# Shaping a minibinder against a YbaB/EbfC family protein

The target is a YbaB/EbfC family nucleoid-associated protein from a Patescibacteria bacterium. Its site is mostly helical, with nonpolar side chains bordered by charged and polar ones. All structures and binding effects described here come from prediction, and none from laboratory measurement.

Target sequence: MLGKLKDMAAMRKQANDMKKTLAEEKVTGEAYHGKVRITMNGNQEIEDIDIDVEVLSAENKDTLEQEIKNAFQNATKEIQKVMARKIQSGELSLPF

Starting binder: SEEIEALIEIVEEILEILREYLRQFRNFRQAGRENPGGGPSEGEEKLESLIQALQQILNIYQAFRSGQMSEAEADEAVEEVFDNSPVLQRMVQ

Predicted structure:
């Protein structure tokens, strides 16, 4: 085995640690007066969707679909703002 | 042969992760505040140089695998990439 395999394995671990750091940052985007909530992480993945039972009806279908889209848009804006602030403050930094 | 396939796979995996990370980092920076000079931060430039160095290493390993380069030539070329890249050196510590 060449020392390069060991070097590359160490780099892969560090790259995975960088990716893990992004996933640890989370926000919740809200819509529908707080009755629709989407939790998104720093990799912009949805981790949870929480909808108050009171809005789950056939009469609300079209409104609920739009409010889910709104909650997603709000979560996306919030995670971008939070992550941008952490990058500028140095709280989230590149490892070199 | 088996070692070179492992090296290529690991470098490809690292590149995928770093390119995605750089893309997200830039998106987050642009969503927050504009850089007054319009250019990337020092950290972004270092990450870009790391990606370029790893891409060069990947190209060397692929040339070796395909028979376009001897093992001695590939080893020397990879060492030169490491020698010219302080960021790459720091990543292996």
């Amino acid at each position: 085995m060449l020392g390069k395999l060991k070097d590359m394995a160490a780099m892969r671990k560090q790259a995975n640690d960088m990716k893990k750091t992004l996933a640890e940052e989370k926000v919740t985007g809200e819509a529908y007066h707080g009755k629709v909530r989407i939790t998104m992480n720093g990799n912009q993945e949805i981790e949870d969707i929480d909808i108050d039972v009171e809005v789950l009806s056939a009469e609300n279908k079209d409104t609920l679909e739009q409010e889910i889209k709104n909650a997603f848009q709000n979560a996306t804006k919030e995670i971008q703002k939070v992550m941008a602030r952490k990058i500028q403050s140095g709280e989230l930094s590149l490892p070199f | 042969s088996e070692e070179i396939e492992a090296l290529i796979e690991i470098v490809e995996e690292i590149l995928e992760i770093l390119r995605e990370y750089l893309r997200q980092f830039r998106n987050f920076r642009q969503a927050g505040r504009e850089n007054p000079g319009g250019g990337p931060s020092e950290g972004e430039e270092k990450l870009e140089s790391l990606i370029q160095a790893l891409q060069q290493i990947l190209n060397i390993y692929q040339a070796f695998r395909s028979g376009q380069m001897s093992e001695a030539e590939a080893d020397e070329a990879v060492e030169e990439v490491f020698d010219n890249s302080p960021v790459l050196q720091r990543m292996v510590q």

The 93-residue binder has four helices. Its first runs along target M8, M11 and M18 toward Q80 and I87, while its second and fourth meet target M11 and F96. Each round makes substitutions in the running best, initially this starting binder.

## L7->S, F25->S, F28->Y, L50->M

Binder L7 touches target K4, L5 and M8, both phenylalanines touch target I87, and L50 meets target F96. What happens when all four change?

The modelled interaction gets weaker, and the start is kept. The binder shifts, with S7 and S25 hydrogen-bonding to target R12 and Q88, and Y28 resting on target A84. Those bonds probably cannot repay the lost nonpolar packing.

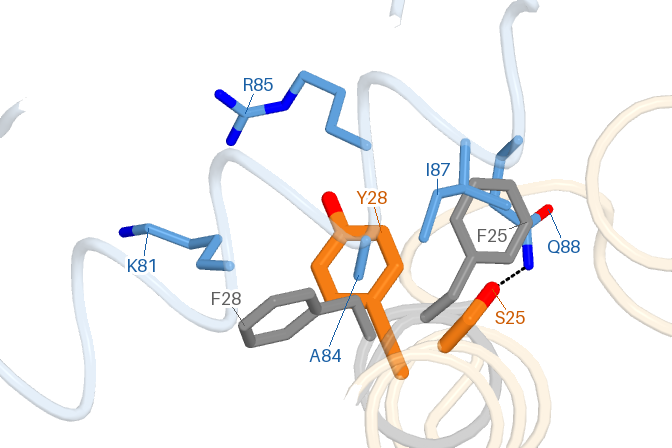
F28->Y and F25->S near target A84, I87 and Q88, with the old binder laid onto the new pose (old side chains gray, new orange, target residues blue). These views use one predicted model apiece and draw its polar contacts as dashes; the discussion ignores those that don't recur across predictions.

## Q24->L

Binder Q24, in helix 1, grazes target L22, G42 and N43. What does leucine do here?

The predicted effect is neutral, so glutamine stays. L24 settles against target N43 and Q44, but contacts elsewhere rearrange, perhaps offsetting any gain.

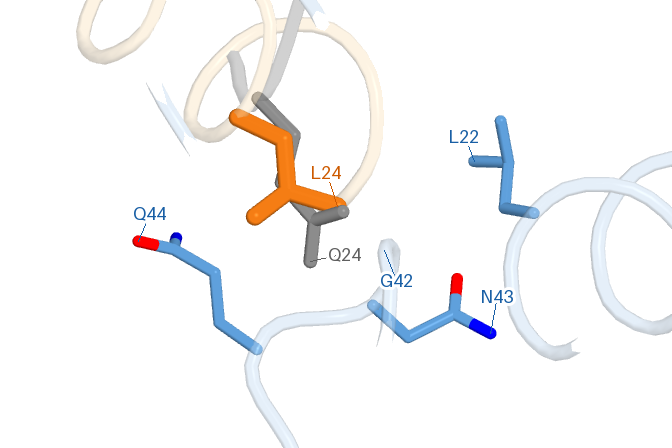
Q24->L beside target L22, G42, N43 and Q44.

## V11->R, F28->M, L47->H, F82->Y

Binder V11 and F82 contact target M8, F28 lies on target M83 and I87, and L47 meets target L94 and F96. How does a more polar set fare?

The modelled interaction gets far weaker, and the set is dropped. No reliable pose emerges. Burying arginine's charge against target M8 is a plausible cause, though it is not tested alone.

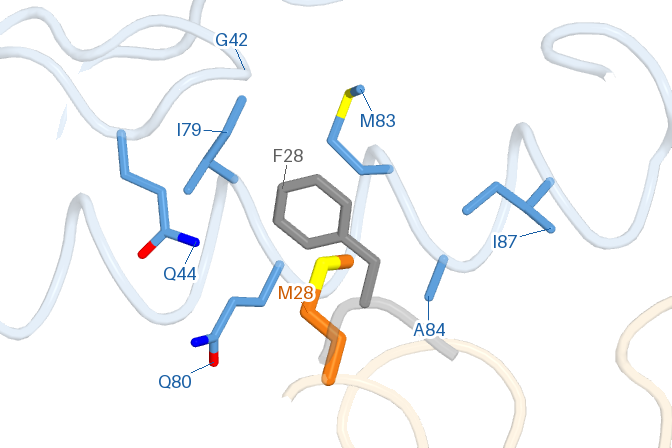
F28->M, laid onto the earlier design's pose, near target Q44, Q80, M83 and I87.

## L7->V, F25->Y, F28->M, V87->M

Binder V87 touches target F96. What if it grows while L7, on target M8, and the phenylalanines, on target I87, also change?

The predicted effect is negative, and the start remains. V7 keeps only target L5, and M28 loses target Q44, Q80 and M83. Thinner packing may outweigh Y25's new hydrogen bond to the backbone of target L92.

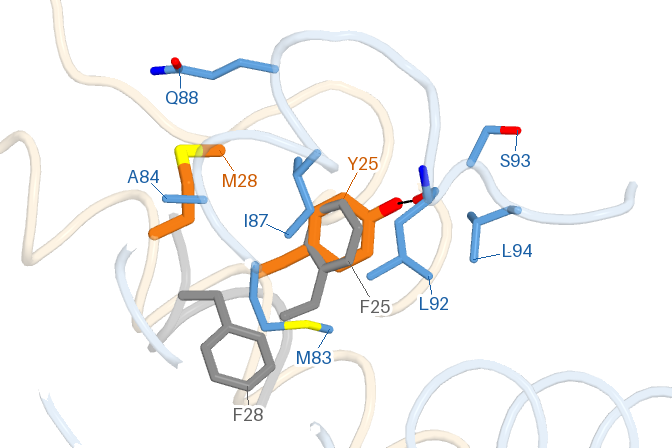
F28->M and F25->Y near target A84, I87 and L92.

## D75->Q

Binder D75, in helix 3, has no steady target contact. Does its charge matter?

The modelled interaction holds level, and D75 stays. Glutamine reaches target M1, a chain end that probably offers little grip.

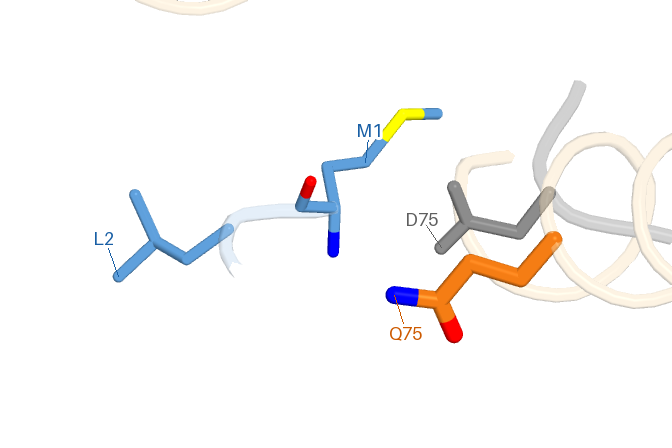
D75->Q beside target M1 and L2.

## Y21->F, F25->Q, F28->L, V78->L

Binder Y21 touches target M18, L22 and L94, the phenylalanines share target I87, and V78 meets target K4. What follows from replacing them?

With a neutral predicted effect, nothing is adopted. F21 adds target F96, Q25 only brushes target I87, L28 retains target Q80, and L78 moves to target M1. Gains and losses may cancel.

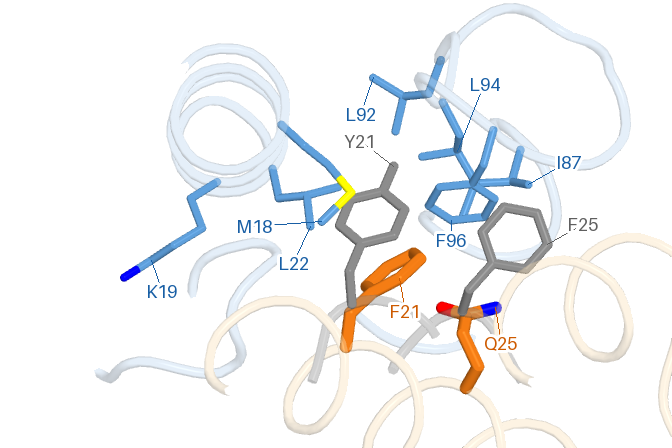
Y21->F and F25->Q near target M18, L22, I87 and F96.

## I10->F, L47->E, V87->M, V92->W

Binder I10 touches target M8 and R12, L47 and V87 share target F96, and V92 meets target D7 and M11. What do three larger side chains and an acid bring?

The predicted effect is strongly negative, and all are discarded. W92 adds target K4 and M8, but E47 loses target F96. A carboxylate probably suits this oily patch poorly, although the added bulk could also contribute.

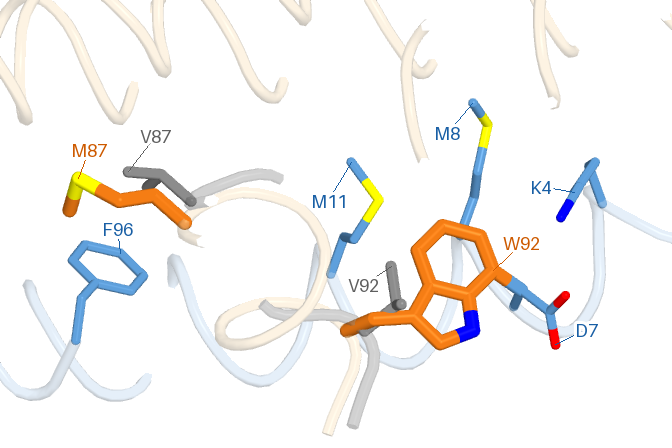
V92->W and V87->M near target K4, D7, M8, M11 and F96.

## Y21->L, S41->T

Binder Y21 lies on target M18, L22 and L94, while loop residue S41 has no steady partner. How do leucine and threonine compare?

The modelled interaction gets stronger, making this the running best. L21 contacts target M18, K19 and L22, and binder F25 now reaches target M18. The smaller leucine may let helix 1 seat better. T41 makes no steady contact, but an indirect contribution remains possible.

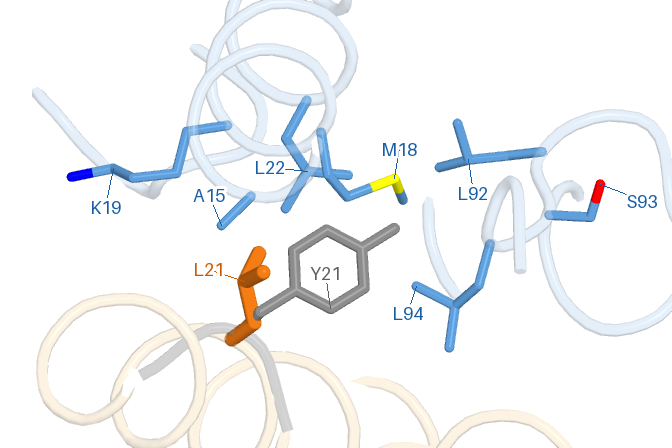
Y21->L among target M18, K19, L22 and L94.

## I4->L, N27->K, F64->D, E79->K

Binder I4 and F64 touch target M1, N27 grazes target Q44, and E79 forms a salt bridge with target K4. What comes of redistributing charge?

The modelled interaction barely changes, and the running best stands. Positions 4, 64 and 79 lose their contacts, and K27 only skims the target. Binder E71 and D75 now pair with target K4, which may compensate.

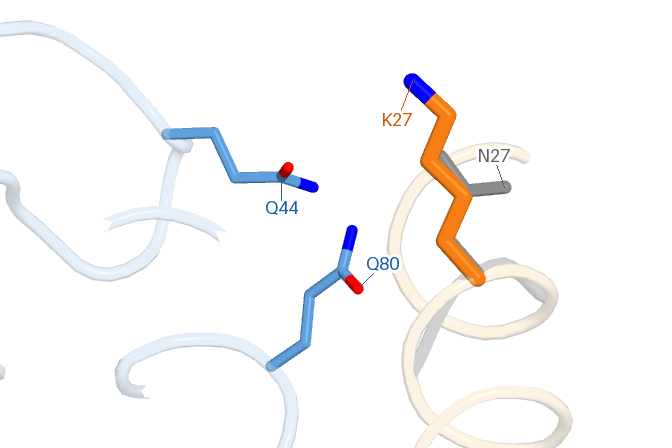
N27->K near target Q44 and Q80.

## E3->F, E34->D

Binder E3 rests on target L2, and loop residue E34 brushes target Q88. Do a ring and a shorter acid make a difference?

Their predicted effect is negligible, and neither is kept. F3 adds target L5, while D34 has no steady partner. Both positions may be too peripheral to matter much.

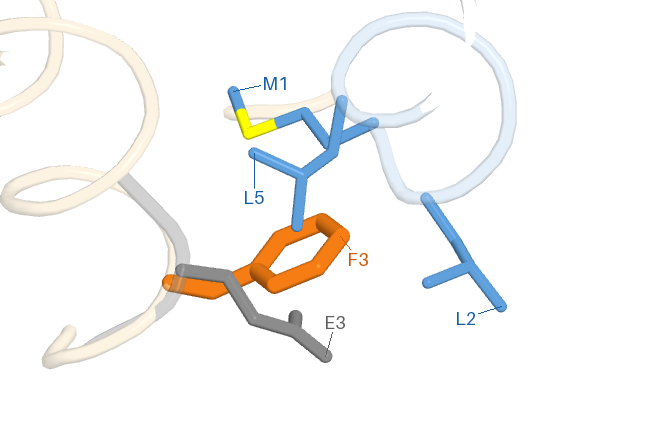
E3->F beside target M1, L2 and L5.

## E79->Q, V92->K

Binder E79 pairs with target K4, and V92 touches target D7 and M11. What if one loses a charge and the other gains one?

The modelled interaction stays about level, so both are set aside. Q79 hydrogen-bonds to target K4. K92 forms a salt bridge with target D7 but approaches the positive target K4, so attraction and repulsion may balance.

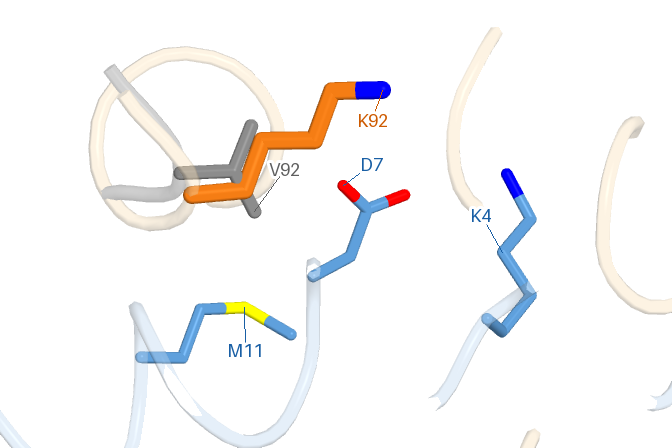
V92->K near target K4, D7 and M11.

## I14->V

Binder I14 contacts target M8, M11 and R12. What does trimming one carbon do?

The predicted effect is neutral, and isoleucine stays. Valine loses target M8 but keeps the other contacts, which apparently suffice.

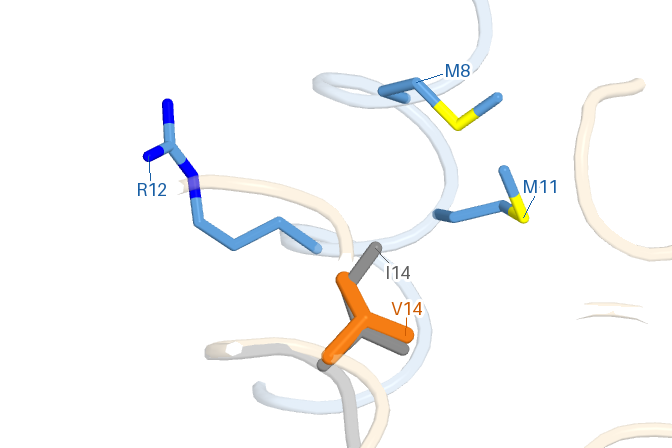
I14->V beside target M8, M11 and R12.

## I4->V

Binder I4 touches target M1. How does the same trim fare here?

The modelled interaction is essentially unchanged, as is the running best. V4 lets go of target M1, again suggesting that this contact contributes little.

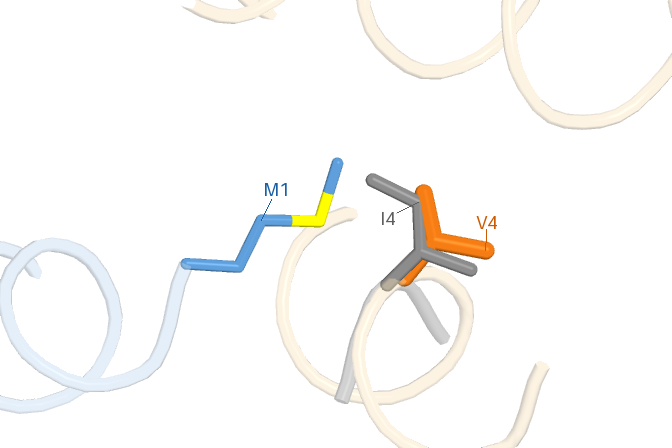
I4->V near target M1.

## Q24->L, with L21 and T41 present

Binder Q24 now hydrogen-bonds to target Q44 and the backbone of target N43. What does leucine do in this setting?

The predicted effect is positive, and L24 joins the running best. It lies against target N43 and Q44, just as in its earlier neutral round, so these contacts do not explain the difference. Nearby binder L21 may help it fit.

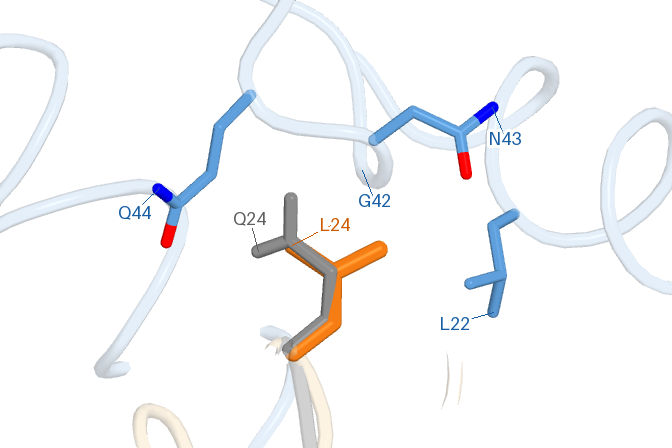
Q24->L near target L22, G42, N43 and Q44.

## F25->W, N27->W, D75->Y, M91->S

Binder F25 touches target M18, I87 and L94, and N27 grazes target Q44 and Q80. Binder D75 meets target M1, and M91 spans target M11, Q14, A15 and F96. What do three aromatics and a serine change?

The modelled interaction gets stronger, and all four are carried forward. W27 covers target Q44, T76, I79 and Q80, and its backbone hydrogen-bonds to that Q80. W25 contacts target L22, I87 and L94, while Y75 and S91 touch less than their predecessors. The broad tryptophan rings are likely contributors, though neither is tested alone.

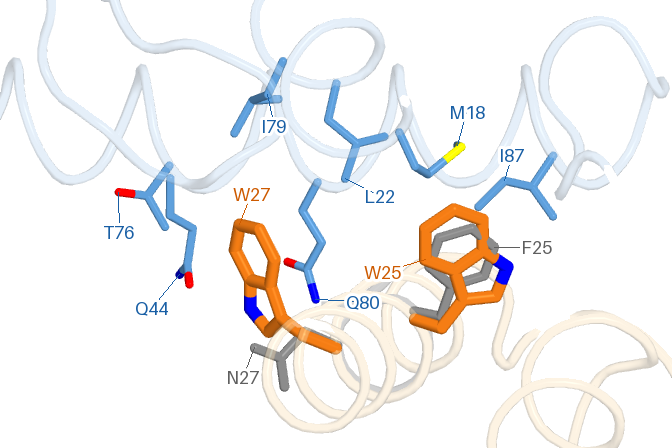
F25->W and N27->W among target L22, Q44, T76, I79, Q80 and I87.

## L50->I, V87->F

Binder L50 and V87 both contact target F96. What happens with different branching and an added ring?

The modelled interaction gets weaker, so the pair is dropped. I50 adds target M11, but F87 finds no steady contact. The ring may not fit beside target F96.

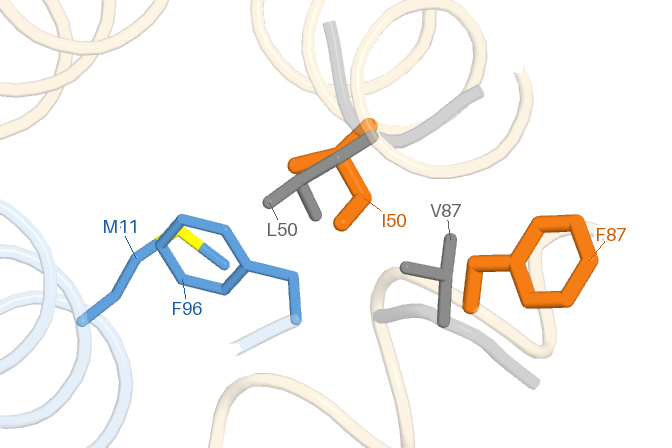
L50->I and V87->F near target M11 and F96.

## I10->V, W27->H

Binder I10 touches target M8 and R12, and W27 covers target Q44, T76, I79 and Q80. How do smaller side chains compare?

Their predicted effect is negative, and the running best stands. V10 keeps both partners, whereas H27 merely brushes target Q44 and Q80. Losing tryptophan's broad face is the likelier cause.

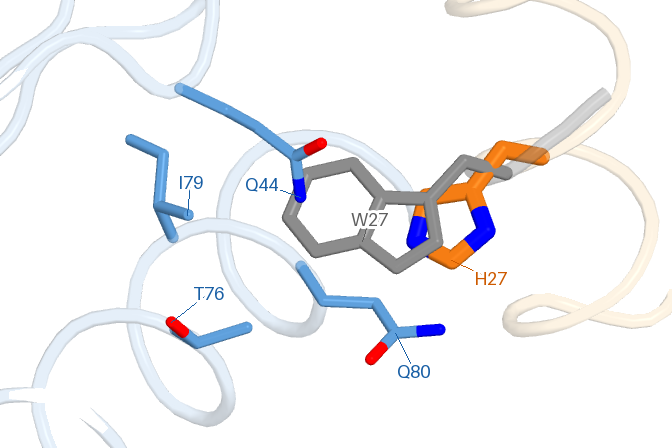
W27->H near target Q44, T76, I79 and Q80.

## The resulting design

The overall best carries Y21->L, Q24->L, F25->W, N27->W, S41->T, D75->Y and M91->S. Its modelled interaction is far stronger than the start's, and its interface is predicted with confidence.

Final binder: SEEIEALIEIVEEILEILRELLRLWRWFRQAGRENPGGGPTEGEEKLESLIQALQQILNIYQAFRSGQMSEAEAYEAVEEVFDNSPVLQRSVQ

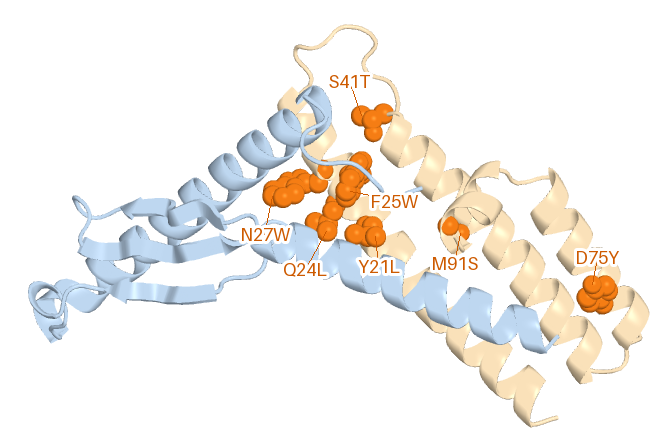
The whole final complex, with the target pale blue, the binder pale orange and side chains that differ from the start as orange spheres.

## What this target wants

The predictions favor nonpolar cover over target M8 and M11, supplied by binder I10, V11, I14, L54 and F82, and over target L94 and F96, supplied by binder L47, L50 and V87. Binder acids at 13, 20 and 79 pair with target R12, K19 and K4, although E79 appears replaceable.

Along binder helix 1, they favor leucines at 21 and 24 and tryptophans at 25 and 27, with F28 retained against target M83 and I87. Only L24 shows a predicted gain as a single substitution, and only once L21 and T41 are present.

They disfavor sets that shrink binder position 7 or W27, put polar or charged side chains at 11 or 47, or enlarge 87, though each warning rests on combined substitutions. Extra contacts with target M1 bring little predicted benefit.